# A minibinder against a Christiangramia phosphopantetheinyl transferase

A histidine sits on a strand of the target, between a patch of nonpolar side chains and a lysine-bearing loop. Its ring can both hydrogen-bond and pack, and the starting design meets it in both ways. The target is the phosphopantetheinyl transferase (holo-ACP synthase) of Christiangramia, possibly one domain of it, and the binder is a helical protein of 67 residues.

Target sequence: MIGNDIIDLEIARAERKSENIRYMSKVFSEEEMNQIINSNDPELCLWKLWAMKETAYKAHQRSFDLPRKLNPKAFSCVLDISNSGGKVSIDDSVYDIELNITSGYLHATSSSEKVSKNVFQINKDSAFDLITVITDNYHFTTEDFSIKKNAHGIPSIVAEDHSIEIPFSLSHHGKFTAFAIPLINS

Starting binder: MDFDLSKEEFLEVLKIYLKEELEAIEESGFDSEDTKEQKQDIRDIMKEAKNMSKKALTIFLLIFEDN

The two are predicted to dock like this:
């Protein structure tokens, strides 16, 4: 199932959470904290692990239709040597996460299925841009679908003929929004 | 929340979220060209919101919801 998380790196670095042991002890395991502290860039490492946990949580929530409740320590992260992704484990589930890092943002997506991955700066055209991604991916017109949320807060794209209902992932931080939808090719 | 709201109700909720976003940008302490542009982008959404479709308003509400 699909998950994504976007981090505005200007805001993230200003928070200096890698210098806050009390915060880190609430979110990260001892092994994860050691990885952050020993990194060449502890703040970026912290946000990589956090974004991986958030992305896996969203994918996990959607896979099992779970209520909105994240326990960060239940999601155990292992970064790849390349720093371009990693794995997150919870119970019997493992999620492969892809990381895309620019000077402005860090974007995590679940990589276990084909997804359309989109990052936008937020402006008056952002809703149109997201609608365009939906219409292009599913071959809809703008009148062919609606957007709904279920009781657990999971948003989905629903075709007007009710033939399809697709959960998706939206994320916002600072000036960025990120949008991930499953690729469904017939 | 089920998105079974009127367009007027969506507009009212969105304006609250946009004002909160502007306040968050001001509270960040950053005073740069990027911050000025970000604030202007939020104001532009606010200005155009009454002309947006219900679908577009729904998408903006999803963006600014605390997720």
């Amino acid at each position: 199932m699909i998950g994504n998380d976007i981090i505005d790196l200007e805001i993230a670095r200003a928070e200096r959470k890698s210098e806050n042991i009390r915060y880190m002890s609430k979110v990260f395991s001892e092994e994860e904290m050691n990885q952050i502290i020993n990194s060449n860039d502890p703040e970026l490492c912290l946000w990589k692990l956090w974004a991986m946990k958030e992305t896996a949580y969203k994918a996990h929530q959607r896979s099992f239709d779970l209520p909105r409740k994240l326990n960060p320590k239940a999601f155990s992260c292992v970064l790849d040597i390349s720093n371009s992704g990693g794995k997150v484990s919870i119970d019997d589930s493992v999620y492969d996460i892809e990381l895309n890092i620019t000077s402005g943002y860090l974007h995590a997506t679940s990589s276990s299925e084909k997804v359309s991955k989109n990052v936008f700066q937020i402006n008056k055209d952002s809703a149109f841009d997201l609608i365009t991604v939906i219409t292009d991916n599913y071959h809809f017109t703008t009148e062919d679908f609606s957007i709904k949320k279920n009781a657990h807060g999971i948003p989905s794209i629903v075709a007007e003929d009710h033939s399809i209902e697709i959960p998706f992932s939206l994320s916002h931080h600072g000036k960025f929004t990120a949008f991930a939808i499953p690729l469904i090719n017939s | 929340m089920d998105f079974d709201l009127s367009k007027e109700e969506f507009l009212e909720v969105l304006k609250i979220y946009l004002k909160e976003e502007l306040e968050a940008i001001e509270e960040s302490g950053f005073d740069s060209e990027d911050t000025k542009e970000q604030k202007q982008d939020i104001r532009d959404i606010m200005k155009e919101a009454k002309n947006m479709s219900k679908k577009a308003l729904t998408i903006f509400l999803l963006i600014f919801e605390d997720n």

Every structure and verdict here comes from computation, with no measured affinity behind it.

The histidine is target His172. Binder helix 3 lies along the neighboring patch, which includes target Leu130, Ile131, Ile147 and Leu170. Helix 2 runs past target Asn123, Lys124 and Lys175, and the loop before it rests against target Glu10, Ile11 and Ala14. A script picks the edits and applies them to the incumbent, the best design so far.

## Helix 3, the tail and their neighbors

Candidate 1 carries Phe30→Trp and Ile63→Asn, and I'd call it a heavy loser for predicted binding. In the incumbent, binder Phe30 lies against target Glu10, Ile11 and Ala14, while binder Ile63 nestles among target Leu170, His172 and Thr177. The variant cannot be placed reliably. A polar amide in that largely nonpolar spot is a plausible cause, though the bulkier tryptophan may contribute.

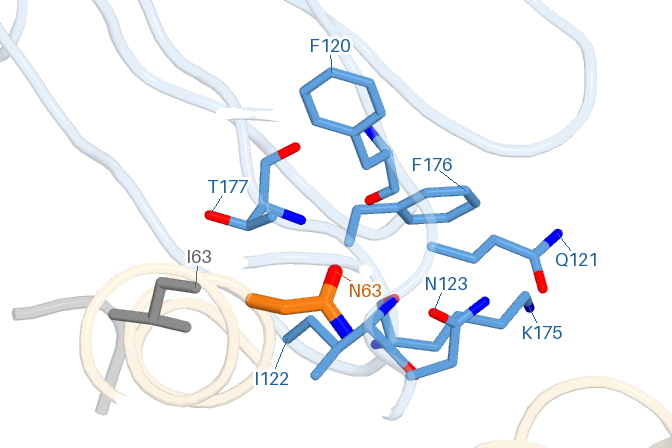
Ile63→Asn laid onto the earlier pose near target Ile122 and Thr177, with the old side chain gray, the new one orange and target residues blue. Dashes in these pictures mark polar contacts in a single prediction; the description keeps to bonds found in a majority of the models.

With Asp34→Glu and Asp66→Glu, the modelled interaction of candidate 2 keeps about the strength of the incumbent's. Binder Asp34 only grazes target Lys175; the longer glutamate forms a salt bridge with it, but also nears the like charge of target Glu10. Binder position 66 trades a backbone hydrogen bond to target Arg68 for a salt bridge with target Lys58 and contact with Leu170. Gains and costs may cancel, and neither edit is kept.

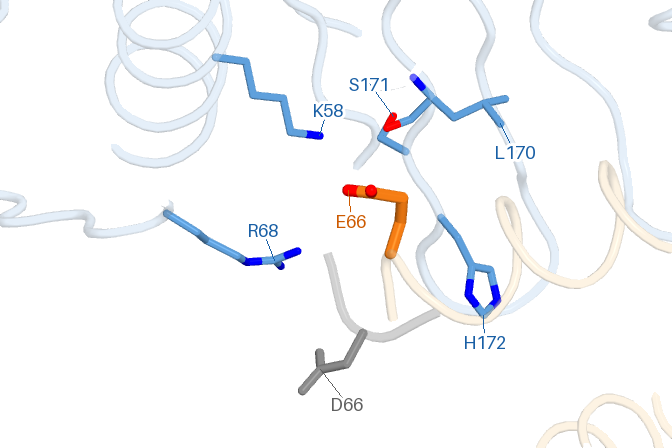
Asp66→Glu among target Lys58, Arg68 and Leu170.

Flagging Glu21→His and Asp66→Met in candidate 3: predicted to be looser than the incumbent. Binder Glu21, on helix 1, hydrogen-bonds to target His172, whereas histidine merely brushes that ring and Gly174. In the binder's tail, Met66 gives up the bond to target Arg68 and finds little to lean on. The lost hydrogen bonds seem to outweigh a new salt bridge from binder Asp34 to target Lys175.

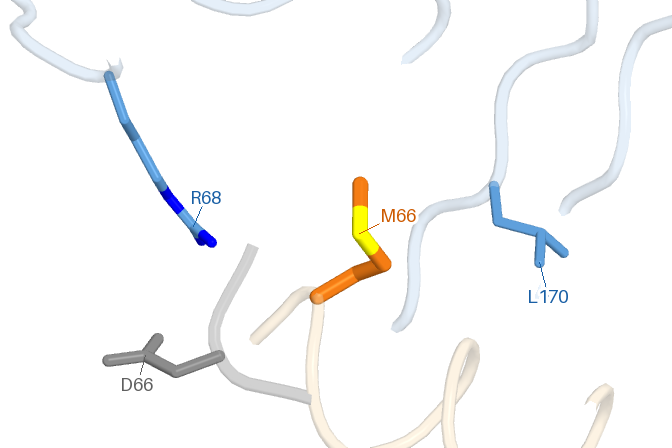
Asp66→Met near target Arg68 and Leu170, with the old binder laid onto the new pose.

Candidate 4 puts Glu21→Asp and Asp66→Val under evaluation, and the result is a looser predicted binder than the incumbent. Aspartate keeps the charge but is one carbon shorter, and the hydrogen bond to target His172 disappears. Binder Val66 settles against target Ser171 and His172 instead of bonding to Arg68. Reach may matter at position 21, although this candidate and the previous one both alter position 66 too.

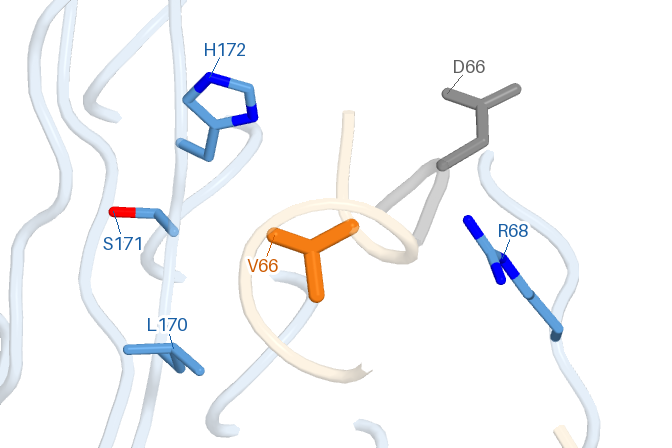
Asp66→Val beside target Arg68, Ser171 and His172.

Assuming the binder acquires Lys55→Leu and Phe60→Asn, as in candidate 5, the complex is expected to be far less stable. Binder Lys55 lies against target Ile131 and Phe145 and hydrogen-bonds to the backbone of Thr142 and Phe145. Binder Phe60 covers target Lys124, Ser126 and Ala127. No dependable pose emerges, perhaps because leucine lacks the bonding amine and asparagine lacks the broad aromatic face.

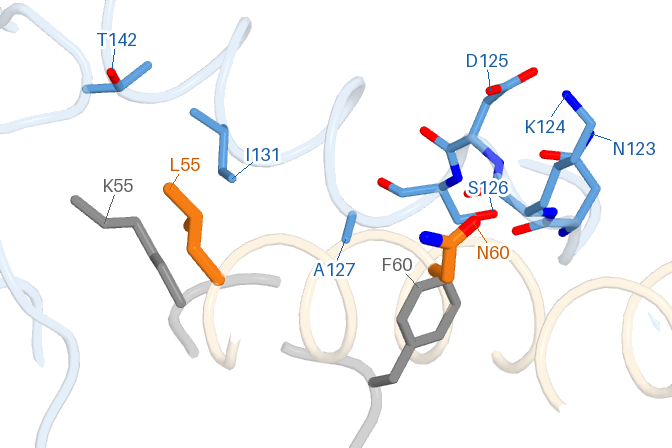
Lys55→Leu and Phe60→Asn laid onto the earlier pose, near target Lys124, Ala127, Ile131 and Thr142.

In candidate 6, Lys55→Phe with Phe64→Ile leaves the binder's modelled hold far looser. Phenylalanine cannot reproduce the lysine's hydrogen bonds, and isoleucine removes the ring that binder Phe64 sets against target Ile122 and His172. The variant's placement is too uncertain to show new contacts. Either loss could be responsible, and nonpolar character alone appears insufficient for this pair of positions.

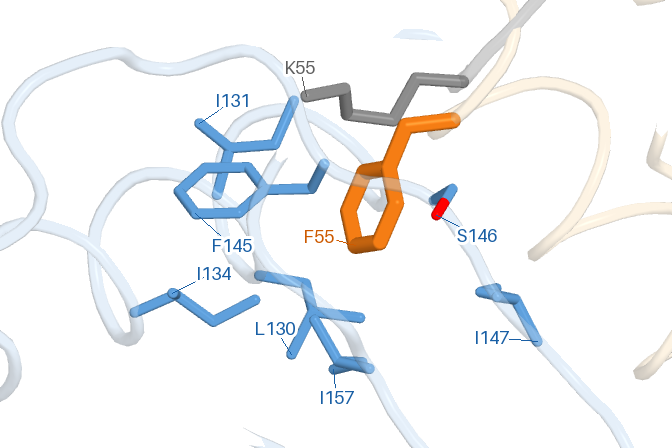
Lys55→Phe near target Ile131, Phe145 and Ile147.

## Helix 2 and the loop before it

Candidate 7 carries Asp44→Asn and Ile45→Glu, which I'd call a loser for predicted binding by a wide margin. Binder Asp44 touches target Lys124, and binder Ile45 rests on target Asn123 and Lys124. Glutamate might seem to suit a neighboring lysine, yet the variant finds no convincing pose. Burying a charge where isoleucine packs may be costly, as may neutralizing Asp44. The starting design remains the incumbent.

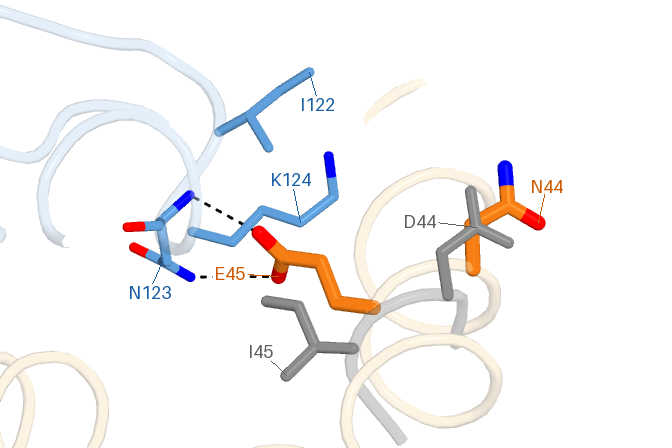
Ile45→Glu and Asp44→Asn facing target Ile122, Asn123 and Lys124.

With Phe30→Val and Asn67→His, the computed interaction of candidate 8 gains strength over the incumbent's. Binder Val30 still meets target Glu10 and Ile11 but no longer Ala14, and binder His67 drops the hydrogen bond to target Arg68 without finding a lasting partner. Elsewhere, binder Ser32 now bonds to target Glu10 and binder Asp34 leans on target Lys175, while binder Asp44 and Thr58 lose their packing. A smaller residue may let the loop settle closer, but neither edit is tested alone. Both are carried forward.

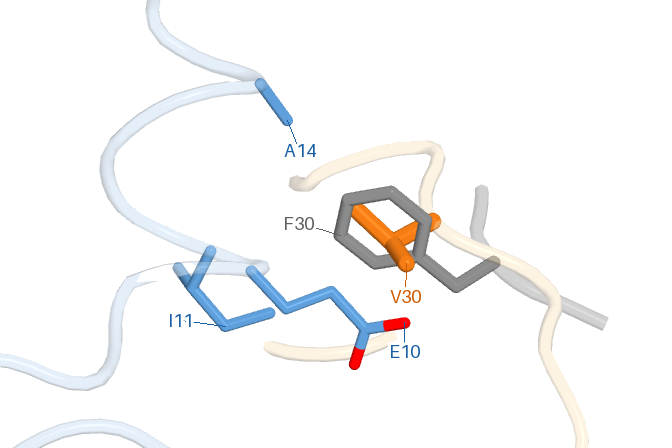
Phe30→Val against target Glu10, Ile11 and Ala14.

## Around target His172

Flagging Glu21→Met and Phe64→Leu in candidate 9: predicted to be much looser than the new incumbent. Binder Met21 touches target Ile122 instead of hydrogen-bonding to His172, and binder Leu64 only skims the two residues that phenylalanine covers. Binder Ile63 picks up target Ser126 but loses both its packing and a backbone hydrogen bond to His172. This broad retreat from the histidine probably explains the fall.

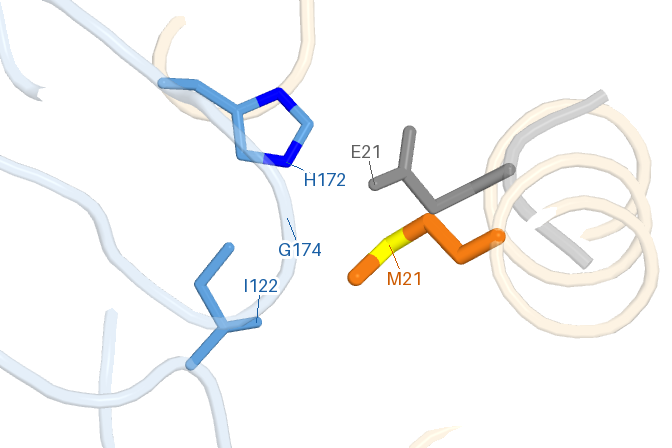
Glu21→Met near target Ile122, His172 and Gly174.

It is Val30→Tyr with Ile63→Met that is evaluated in candidate 10, and the modelled binder is looser than the incumbent. Binder Tyr30 hydrogen-bonds to target Glu10 but leaves Ile11, and the recently gained contacts of binder Ser32 and Asp34 vanish. Binder Met63 still meets target Ile122, Leu170 and Thr177 and keeps the backbone bond to His172, yet stops packing against it. New contacts from binder Thr58, Leu62 and Asp66 apparently fail to compensate.

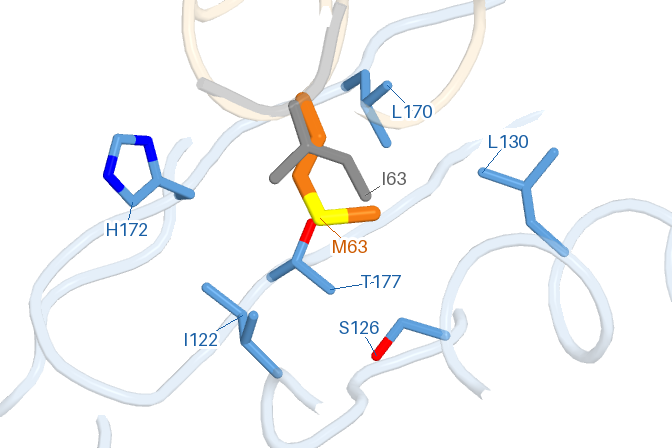
Ile63→Met among target Ile122, Leu170, His172 and Thr177.

## Target Lys175 and the Phe145 edge

Assuming the binder takes on Asp34→Leu and Asp41→Glu, as in candidate 11, the predicted complex is far less stable. In this incumbent, binder Asp34 forms a salt bridge with target Lys175 while sitting close to Glu10, and binder Asp41 touches target Asn123. The variant has no trustworthy pose to inspect. Leucine may be ill suited between two charged side chains, or the longer acid at 41 may fit poorly.

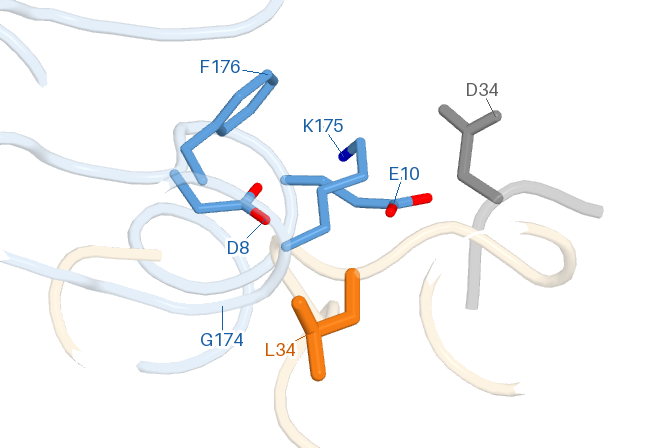
Asp34→Leu laid onto the earlier pose near target Asp8, Glu10 and Lys175.

In candidate 12, Lys55→Leu with Asp66→Ser leaves the computed hold much looser than the incumbent's. Binder Leu55 retains only contact with target Phe145. Binder Ser66 exchanges salt bridges with target Lys58 and Arg68 for packing on Leu170 and Ser171 and a bond to the His172 backbone. The pose shifts, parting binder Ile59 from target Ile147 and binder Phe64 from target His172. Every candidate lacking Lys55 has fared very badly, which suggests that its hydrogen bonds position helix 3.

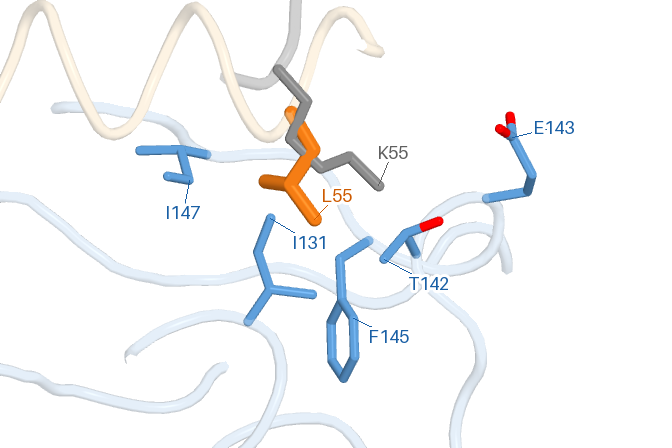
Lys55→Leu beside target Ile131, Thr142 and Phe145.

Candidate 13 carries Asp34→Ser and Gln38→Tyr, and I'd call it a winner for predicted binding. Binder Ser34 gives up the salt bridge but still touches target Lys175, and it hydrogen-bonds to Glu10 where aspartate presented a like charge. Binder Tyr38 preserves glutamine's contact with target Lys175 and its bond to the Gly174 backbone, then adds packing on Ile122 and Gly174 and a hydrogen bond to His172. Binder Leu62 also meets target Lys149. Relieved repulsion and a ring that both packs and bonds are each plausible contributors, and both edits join the incumbent.

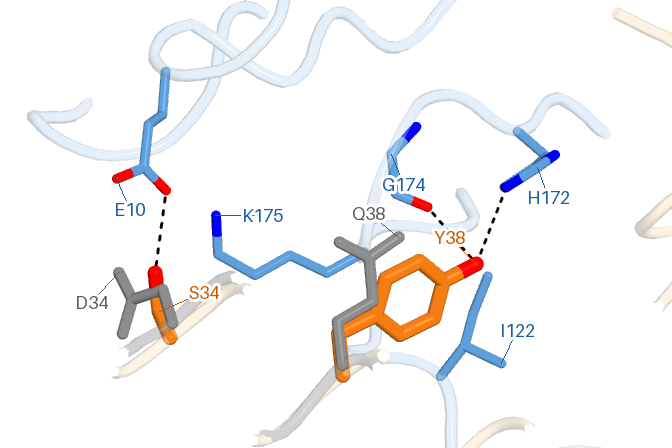
Gln38→Tyr and Asp34→Ser with target Glu10, Ile122, His172, Gly174 and Lys175.

## The flanks at target Ala127 and Ile11

With Ile59→Val and Phe60→Tyr, candidate 14 roughly keeps the predicted strength of the incumbent. Binder Val59 holds on to target Ala127, Leu130 and Ile131 but falls short of Ile147. Binder Tyr60 still covers target Ser126 and Ala127, stops packing on Lys124, and hydrogen-bonds to the backbone of those residues and Asn123. The new bonds may only repay the lost packing or the cost of displacing water. Neither edit is kept.

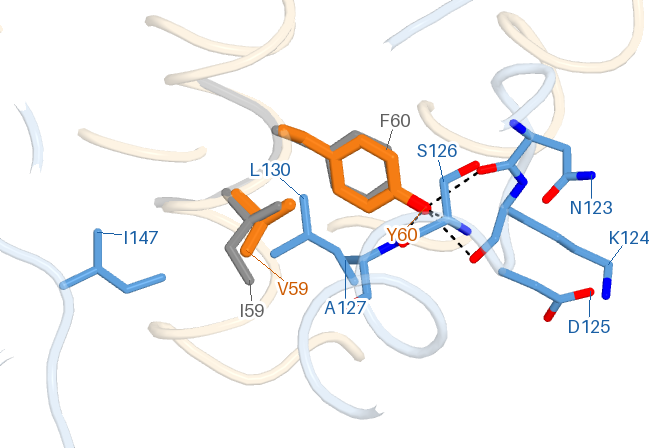
Phe60→Tyr and Ile59→Val near target Asn123, Ala127, Leu130 and Ile147.

Flagging Ile25→Tyr and Asp66→Ser in candidate 15: probably indistinguishable from the incumbent in predicted binding. Binder Ile25 has no regular partner, whereas tyrosine reaches target Ile11, Gly174 and the backbone of Lys175. Binder Ser66 replaces a now marginal aspartate, again meeting target Leu170, Ser171 and the His172 backbone. Binder Phe3 loses target Lys148. The added contacts bring no clear gain, so the incumbent stands, but tolerance of serine here points further toward Leu55 as the trouble in candidate 12.

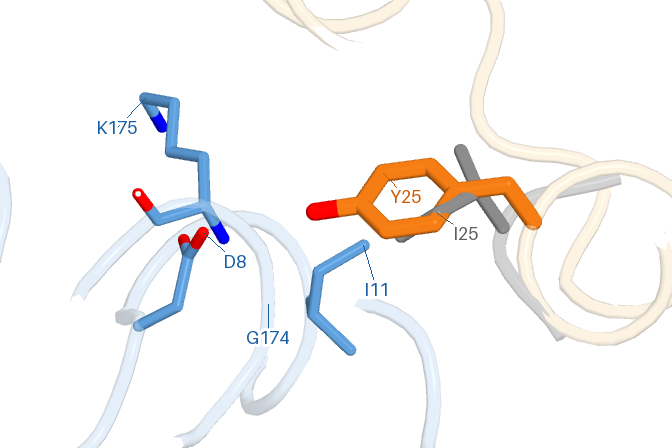
Ile25→Tyr near target Ile11, Gly174 and Lys175.

Candidate 16 puts Ile25→Tyr and Phe60→Tyr under evaluation, and the result is a far looser predicted binder. Binder Tyr60 repeats its backbone bonds, while Tyr25 touches target Ile11 and Gly174 without bonding to Lys175. Binder Ser32 loses target Glu10, binder Ser34 loses target Lys175, and binder Tyr38 loses target Ile122. Binder Glu21 and Ser28 gain packing, but binder Asp31 approaches the like charge of target Glu10. Each tyrosine is tolerated in another pairing, so together they may leave the binder unable to seat both flanks.

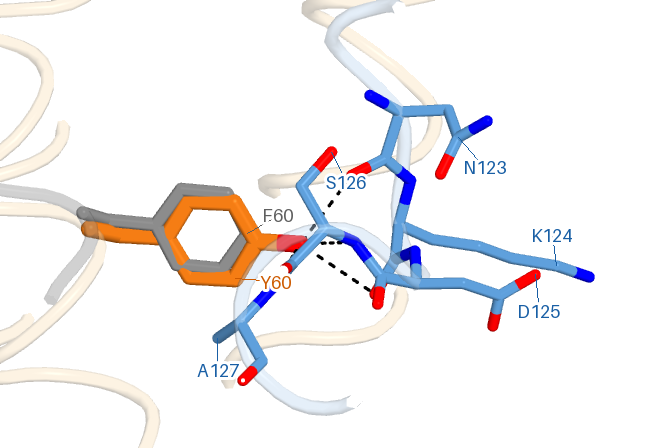
Phe60→Tyr beside the target stretch from Asn123 to Ala127.

Assuming the binder acquires Ser32→Glu and Phe60→Tyr, as in candidate 17, the complex is expected to be about as stable as before. Binder Glu32 loses serine's hydrogen bond to target Glu10 and finds no substitute, as might be expected of an acid near an acid. Binder Tyr60 again bonds to the target backbone. Binder Leu62 gains target Pro155, while binder Ser34 and Lys55 shed some packing. The changes seem to balance, and neither edit is kept.

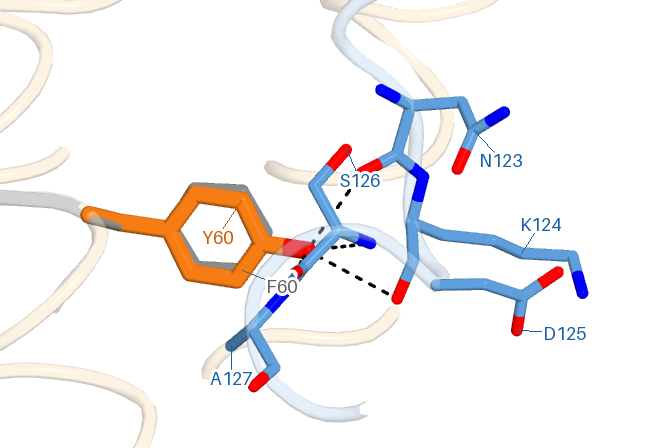
Phe60→Tyr with target Asn123, Lys124, Ser126 and Ala127.

## The whole interface

The best design is candidate 13, which carries Phe30→Val, Asp34→Ser, Gln38→Tyr and Asn67→His. Its predicted binding is far better than the start's, and its interface is modelled with confidence, with binder His67 now resting on target His172.

Final binder: MDFDLSKEEFLEVLKIYLKEELEAIEESGVDSESTKEYKQDIRDIMKEAKNMSKKALTIFLLIFEDH

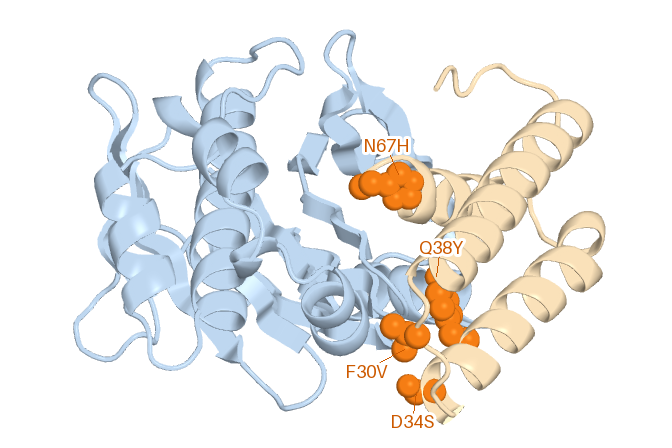
The final complex, with the target pale blue, the binder pale orange and the side chains that differ from the start as orange spheres.

The predictions favor a binder that surrounds target His172, with a glutamate long enough to reach it from position 21, tyrosine at 38, isoleucine at 63 and phenylalanine at 64. Along helix 3 they favor lysine at 55 to bond with the target backbone, a branched nonpolar residue at 59 and an aromatic ring at 60. Near target Glu10 and Lys175 they favor compact binder residues, valine at 30 and serine at 34, while isoleucine at 45 covers target Asn123 and Lys124. Binder position 66 appears to tolerate glutamate or serine.

Because the edits come in pairs, these preferences are inferences. The predictions argue against nonpolar replacements at binder positions 34 and 55, asparagine at 60 or 63, a charge at 45, large rings at 30, and tyrosines at 25 and 60 together. They favor added contacts most when the existing ones around target Glu10, His172 and Lys175 stay in place.